Substitutions in a minibinder against an Oceanospirillum NUDIX domain-containing protein

The target is a NUDIX domain-containing protein from Oceanospirillum: MSRERIAALPVRKRKNRADEICLVTSRQHGYWMIPMGKKERKLSKADVARLEAYEEAGVLGTLSRRKCFAVNTCSGKKGKKRSVIIYPMKVRNILKRWPEKRERKRCWIPVKKLKKYLADKTLAKAISKQLI

The starting binder is: LVEKVGSNDMSIDEVKEMIKFAKAFRKRQKRAMKRFLKANKGDGSKDVKQMYKEMKDVYDGLGRWKNDNEARLKAKQ

Structure prediction before any mutation:
């Protein structure tokens, strides 16, 4: 496997509405993505997912280390493969100010619109299948 | 200001976990603030002051989040 990424999938429950997913823009190109980063030697993968949700999206939540899934997708030039390990997160708090607020936009979308918004369509398909 | 989303159905273990991460994220933010001050020593511009204020607002918000979860833990015990 060429590259591994650890992601949070922040899910906000809405009363009498569909659940919503938090997306953020990438720093360079402004494409919609889920919060993610590289593994860190001093952190578990679940802790990386929590950290990225906090730093990139200003989202704080709970997750289980036993409830994650992997998506193999292609990113970068010439189809370099990457594995994205995704931790679903129950959103508990949404910060108004967070570390990367100046560099990233944040939005909330219903799960059914995920394929429309996410730049990585393979990722969008896999996430949609996991959430129904 | 922190917008609350979610329910009062967090388990004691989940609340303890939120406190743990609030503490860890506050330490991380404090180190970032120290690095920012060092990197911008002697720069009194409006932009630098505003950026530091925003970093401090994040730090303070995490403090309120920690306190909220500590109160929630006490109520559950």
């Amino acid at each position: 496997m060429s590259r591994e990424r650890i992601a949070a999938l922040p899910v906000r429950k809405r009363k009498n509405r569909a659940d919503e997913i938090c997306l953020v823009t990438s720093r360079q190109h402004g494409y919609w993505m889920i919060p993610m980063g590289k593994k860190e030697r001093k952190l578990s993968k679940a802790d990386v997912a929590r950290l990225e949700a906090y730093e990139e999206a200003g989202v704080l939540g709970t997750l289980s280390r036993r409830k994650c899934f992997a998506v193999n997708t292609c990113s970068g030039k010439k189809g370099k493969k990457r594995s994205v390990i995704i931790y679903p997160m129950k959103v508990r708090n949404i910060l108004k100010r967070w570390p990367e607020k100046r560099e990233r936009k944040r939005c909330w979308i219903p799960v059914k619109k995920l394929k429309k918004y996410l730049a990585d369509k393979t990722l969008a398909k896999a996430i949609s299948k996991q959430l129904i | 200001l922190v917008e609350k989303v979610g329910s009062n159905d967090m388990s004691i273990d989940e609340v303890k976990e939120m406190i743990k991460f609030a503490k860890a994220f506050r330490k991380r933010q404090k180190r970032a603030m120290k690095r920012f001050l060092k990197a911008n020593k002697g720069d009194g511009s409006k932009d630098v002051k505003q950026m530091y204020k925003e970093m401090k607002d994040v730090y303070d918000g995490l403090g309120r989040w920690k306190n909220d979860n500590e109160a929630r833990l006490k109520a559950k015990q």

Every structure and effect here comes from computer prediction of the interface, with nothing measured in a lab.

1. What does E54->D do in the binder's second helix, where E54 forms a salt bridge with target R102? It is predicted to be neutral against the starting binder, which remains the reference, meaning the best design so far. D54 makes the same salt bridge, so the shorter acid apparently has enough reach.

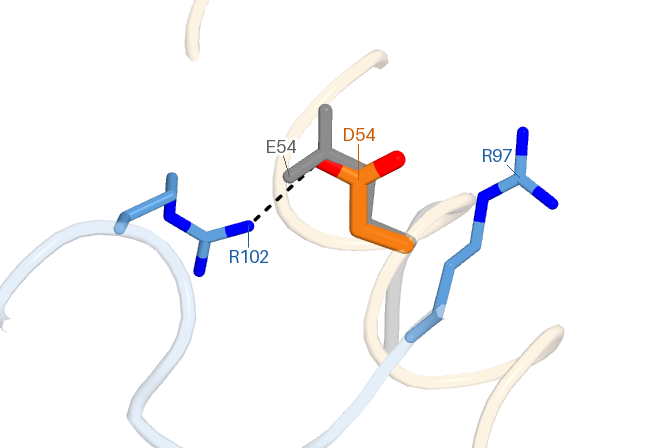
Binder E54->D near target R97 and R102, with the old side chain in gray, the new one in orange and target residues in blue. Only one of the repeated predictions is pictured each time, with dashes for its possible hydrogen bonds; only those that persist from model to model count as bonds in the text.

2. Binder D57, also in the second helix, rests against target R97 and pairs with its charge, so how does D57->E fare? The substitution is predicted to be beneficial, and this mutant becomes the reference. E57 keeps the salt bridge and gains no new partner. Its extra methylene may let the charges meet more comfortably, but the contacts alone do not explain the gain.

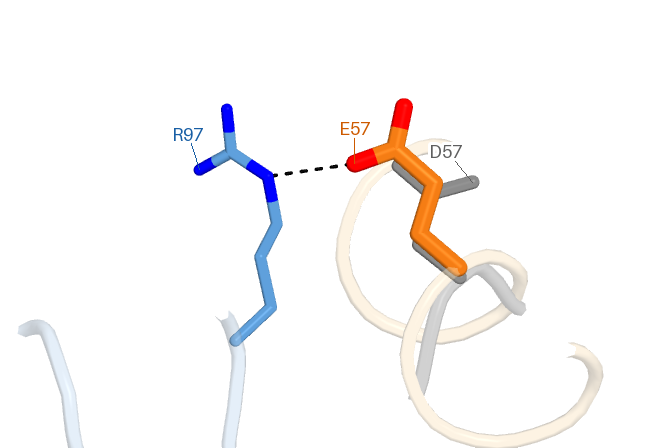
Binder D57->E beside target R97.

3. What happens with M10->Q, at a binder loop residue that lies against target R92? The prediction is deleterious, and the reference keeps M10. Q10 still touches R92, and binder V58 picks up target P99, so no lost contact accounts for the result. Methionine may cover the hydrocarbon stretch of the arginine better than a polar amide does.

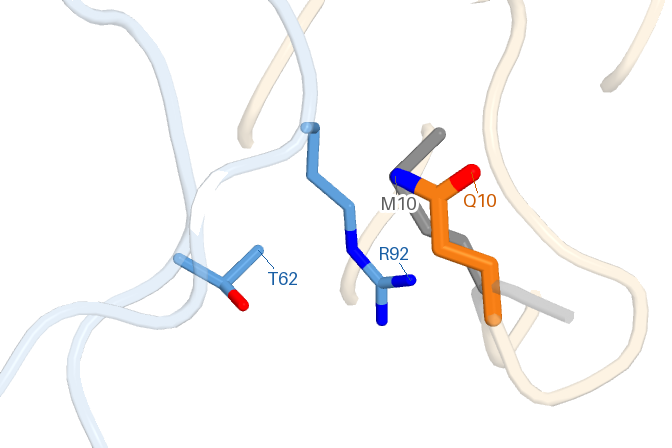
Binder M10->Q with target T62 and R92.

4. In the binder's first helix, E14 touches target T62 and forms a salt bridge with target R92. What is the effect of E14->S? It is predicted to be deleterious and is not carried forward. The mutant cannot be placed reliably on the target, so its contacts are unknown. Serine is plausibly too short to reach the surface that glutamate covers.

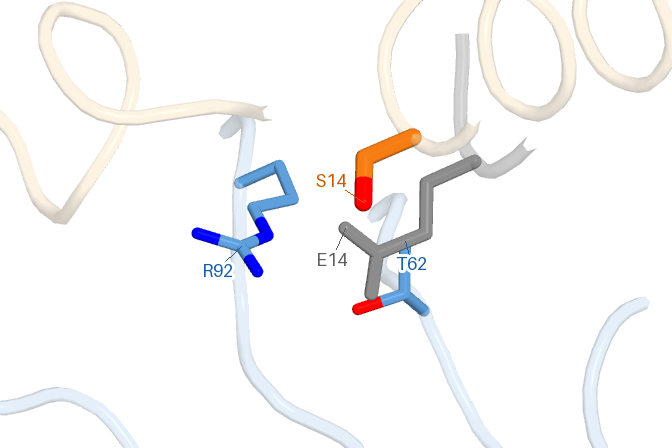
Binder E14->S with target T62 and R92.

5. How does the binder respond to V58->W, where valine in its second helix sits among target Y54, R97 and W98? This mutant is predicted to be strongly deleterious, and V58 stays. The modelled complex is too uncertain to give new contacts. A likely explanation is that the large indole ring does not fit where valine does and forces the helix away from the target.

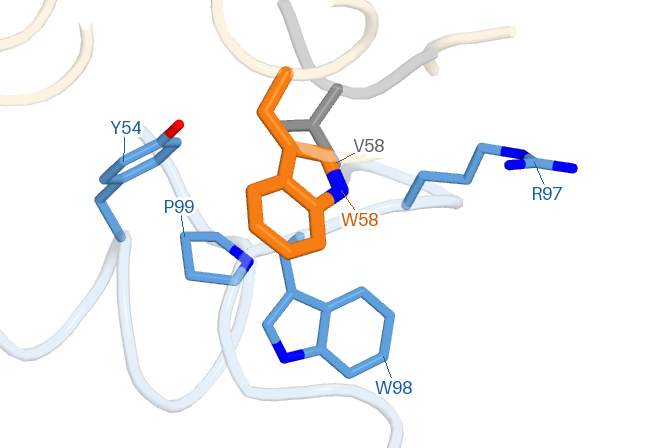
Binder V58->W with target Y54, R97, W98 and P99.

6. Binder S7 lies in a loop and only grazes target R92, so what comes of S7->Q? A strongly beneficial effect is predicted, and the substitution joins D57->E in the reference. Q7 forms a hydrogen bond to the backbone of R92. Nearby, the backbone of binder G6 now bonds to R92, binder E14 gains a hydrogen bond to target T62, and binder E17 settles against T62. Meanwhile, binder L1 loses its backbone bond to target K96, and binder V2 leaves target N93 and L95. Glutamine probably reaches a backbone group that serine cannot, seating the loop and first helix well enough to outweigh those losses.

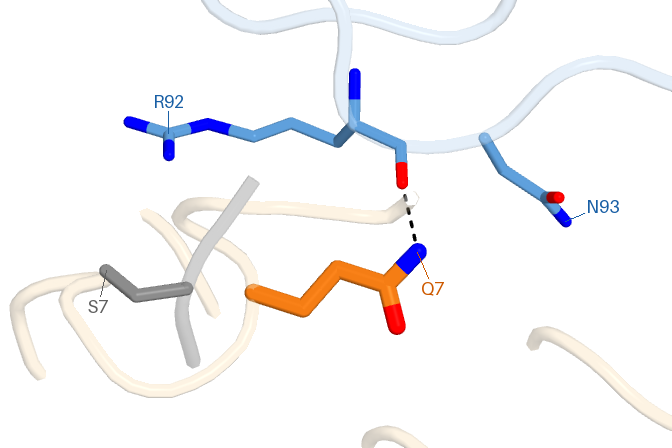
Binder S7->Q near target R92 and N93, with the old binder superimposed on the new pose.

7. What follows from E17->D in the binder's first helix, where E17 forms a salt bridge with target R50, touches target T62 and hydrogen-bonds to the backbone of target L63? The mutant is predicted to be strongly deleterious, leaving the reference unchanged. D17 only brushes R50. Across the interface, binder E54 loses a salt bridge with target R97, binder V58 leaves target Y54, and binder W65 leaves target R92. W65 gains a hydrogen bond to target N93, and binder M51 meets target R102. Aspartate seems too short for the contacts of E17, and in this binder their loss may also unsettle the second helix.

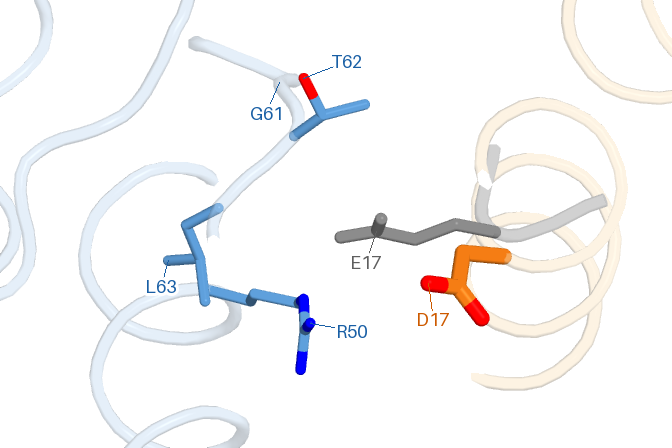
Binder E17->D with target R50, G61, T62 and L63.

8. Binder W65, in the second helix, lies against target L60, R92 and N93. How does W65->I compare? It is predicted to be beneficial, so the reference now carries it along with S7->Q and D57->E. I65 keeps L60 and N93 and exchanges R92 for target L95. Near the binder's N terminus, L1 regains its backbone bond to target K96, V2 returns to N93, and V5 contacts target V91. The smaller aliphatic side chain may suit the target's leucines better and leave room for the binder's strand to settle.

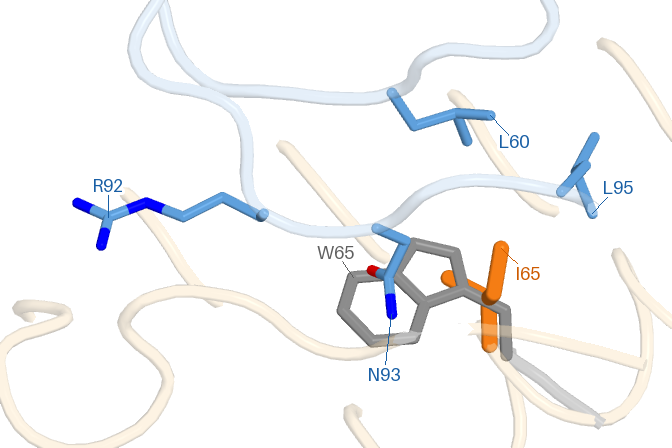
Binder W65->I with target L60, R92, N93 and L95.

9. What does E14->Q change, now that binder E14 both touches and hydrogen-bonds to target T62 while pairing with target R92? The predicted effect is neutral, and E14 is retained. Q14 stays against T62 without the hydrogen bond or salt bridge, and binder M51 gains contact with target R102. Set beside E14->S, this suggests that length matters more than charge here, although the two mutants come from different references.

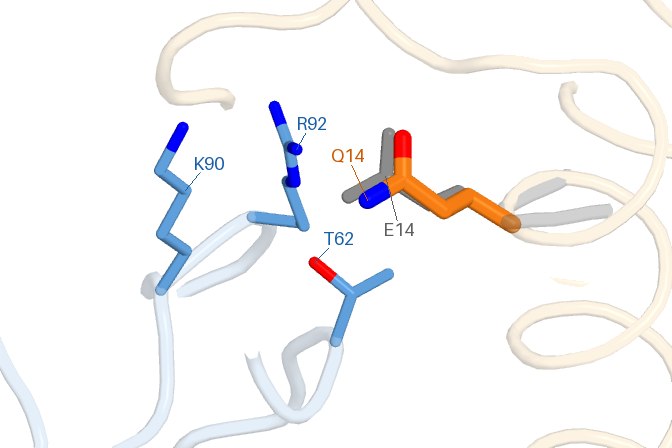
Binder E14->Q with target T62, K90 and R92.

10. Binder G6 is a loop residue whose backbone hydrogen-bonds to target R92, so what happens when G6->E gives it a side chain? The mutant is predicted to be neutral and is set aside. E6 preserves the backbone bond and also leans on target K13. The useful interaction probably belongs to the main chain, with the added contact contributing little.

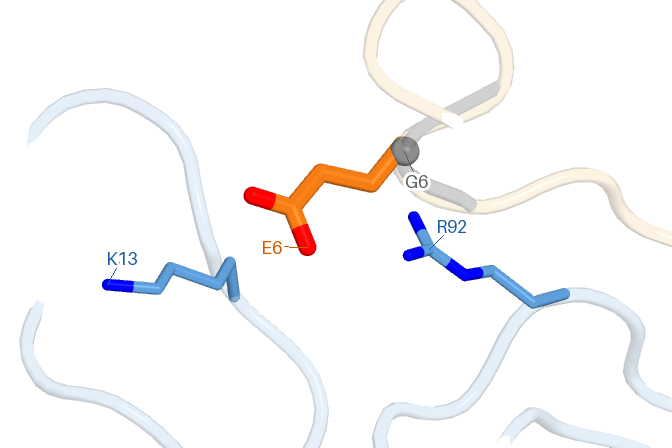
Binder G6->E beside target K13 and R92.

11. How does the charge reversal E54->R play out, given that binder E54 touches target R97 and forms a salt bridge with target R102? It comes out neutral in the prediction, and the reference stands. R54 puts a positive charge close to both arginines, while binder M51 gains R102 and binder V58 loses target P99. Since neither shortening nor reversing the acid shifts the outcome, this salt bridge probably contributes little, perhaps because water screens the charges.

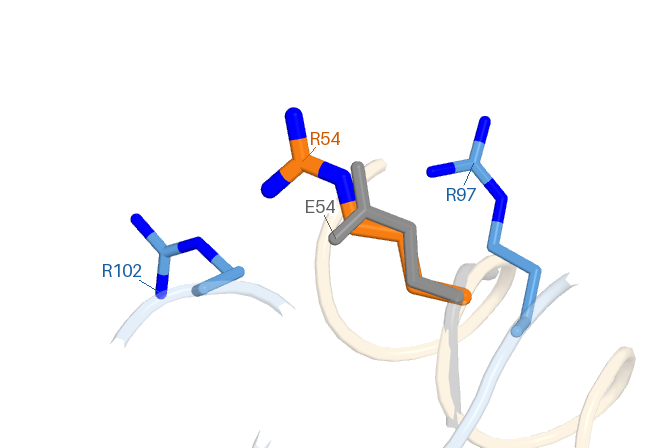
Binder E54->R beside target R97 and R102.

12. What about A39->K, at a position in the binder's first helix that has no consistent contact with the target? The substitution is predicted to be neutral and is not kept. K39 finds no lasting partner either, although binder Q29 gains a hydrogen bond to target Y54. Position 39 is presumably too far from the target for its side chain to matter much.

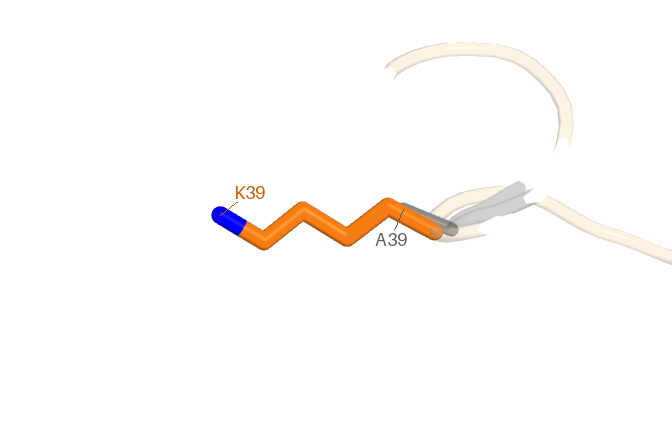
Binder A39->K, with no target residue near enough to be drawn.

13. Binder L62, in the second helix, nestles against target Y54 and L60. What is the result of L62->M? A neutral effect is predicted, so L62 remains. M62 holds the same partners and extends to target L95. Binder V2 also meets L95, while binder E3 loses a salt bridge with target R12. Either hydrophobic side chain seems to cover this patch adequately, and the gains and loss may offset each other.

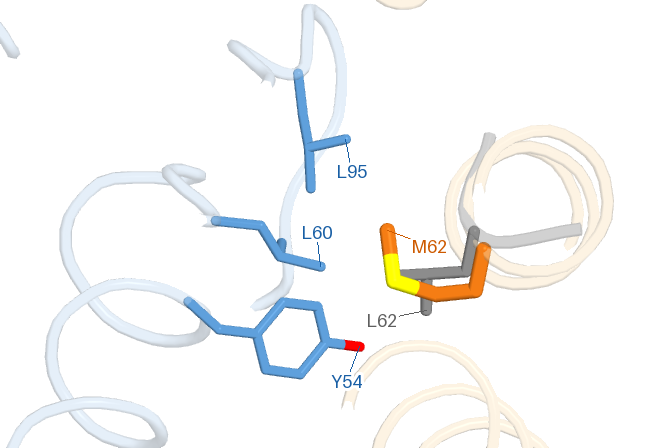
Binder L62->M with target Y54, L60 and L95.

14. What does V58->G do, with binder V58 in contact with target Y54, R97, W98 and P99? Removing the side chain is predicted to be neutral, and the reference keeps valine. G58 only skims target L95 and R97, and binder L62 gains contact with L95. Taken with V58->W on an earlier reference, this suggests that the site tolerates empty space much better than extra bulk.

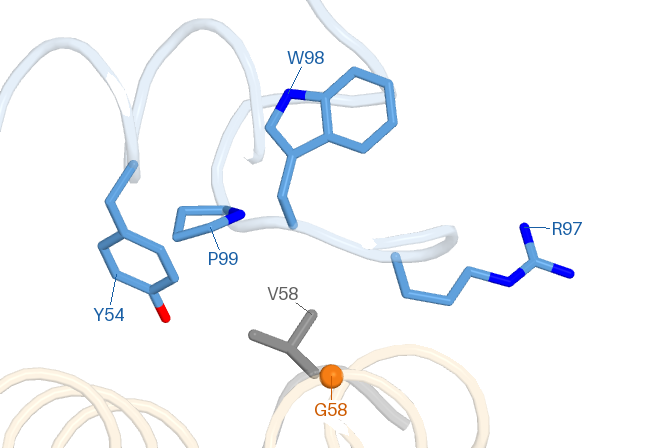
Binder V58->G with target Y54, R97, W98 and P99.

15. How does E17->D behave in the current reference, where binder E17 still pairs with target R50, touches target T62 and bonds to the backbone of target L63? This time it is predicted to be neutral, and E17 stays. D17 again makes only glancing contact with R50, but the rest of the interface holds. The reference differs from the one used for mutant 7 only by W65->I, so I65 appears to make the binder more tolerant of the same local loss, perhaps by steadying the second helix and the strand.

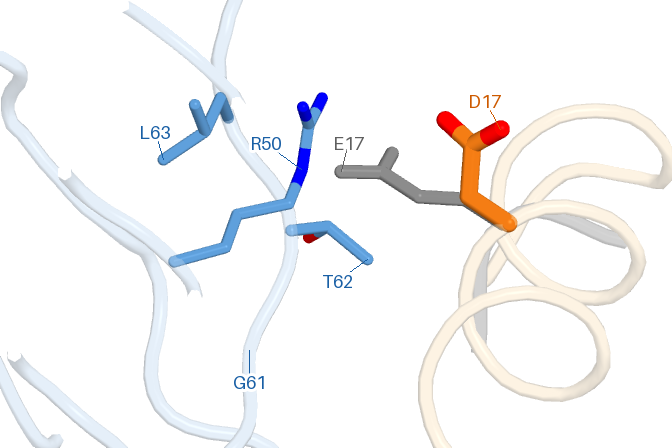
Binder E17->D with target R50, G61, T62 and L63.

16. What is the effect of G6->D, at the binder glycine whose backbone bonds to target R92? The prediction is neutral, and the substitution is not adopted. D6 keeps the backbone bond and adds a salt bridge with R92. As with G6->E, an extra side-chain contact brings no evident gain, possibly because binder D9 and E14 already pair with that arginine.

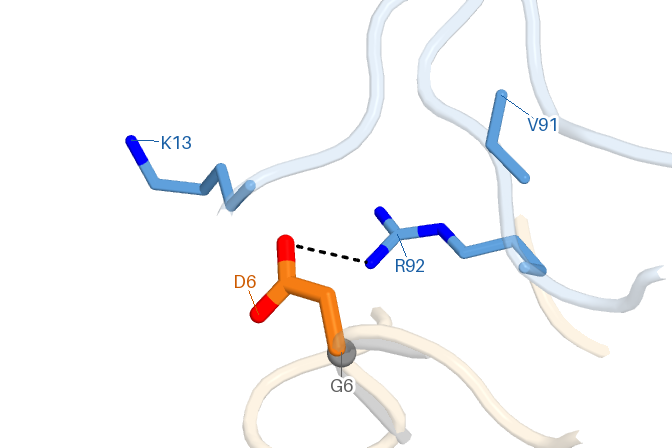
Binder G6->D with target K13, V91 and R92.

Which design comes out best overall? It carries S7->Q, D57->E and W65->I, has a confidently modelled interface and is predicted to be far better than the starting binder. Its sequence is: LVEKVGQNDMSIDEVKEMIKFAKAFRKRQKRAMKRFLKANKGDGSKDVKQMYKEMKEVYDGLGRIKNDNEARLKAKQ

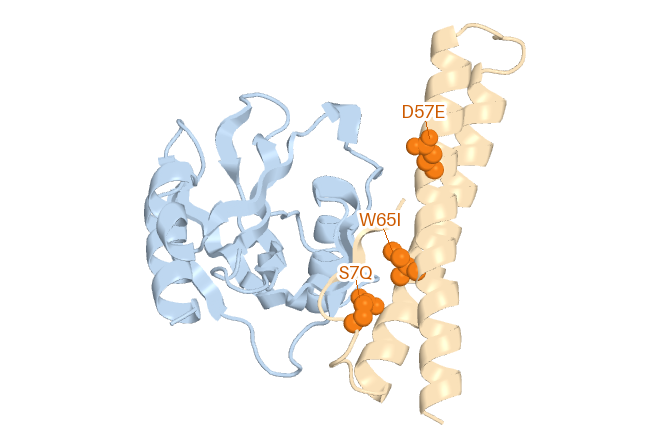
The whole final complex, with the target in pale blue, the binder in pale orange and the side chains that differ from the start as orange spheres.

What does this target want from a binder? The predictions favor close engagement of the target strand around R92. Binder E3 and V5 pair backbone to backbone with target I94 and R92, and a glutamine at binder position 7 reaches the backbone of R92. Nearby on the binder, methionine is favored over glutamine at 10, and a long polar side chain, charged or not, suits 14. Glutamate is the safer choice at binder position 17, where it spans target R50, T62 and L63.

Along the binder's second helix, the predictions favor glutamate over aspartate at 57, facing target R97. They also favor medium-sized hydrophobic residues over target Y54, L60 and L95, with leucine or methionine at binder position 62 and isoleucine rather than tryptophan at 65. Binder M18, F21, F25 and R28 supply further contacts from the first helix, though no mutant tests them.

The predictions argue against tryptophan at binder position 58, serine at 14, and aspartate at 17 when W65 is present. An added acid at 6, a reversed charge at 54 or a lysine at 39 makes little computed difference. On this target, the reach and fit of a side chain appear to count for more than an extra salt bridge.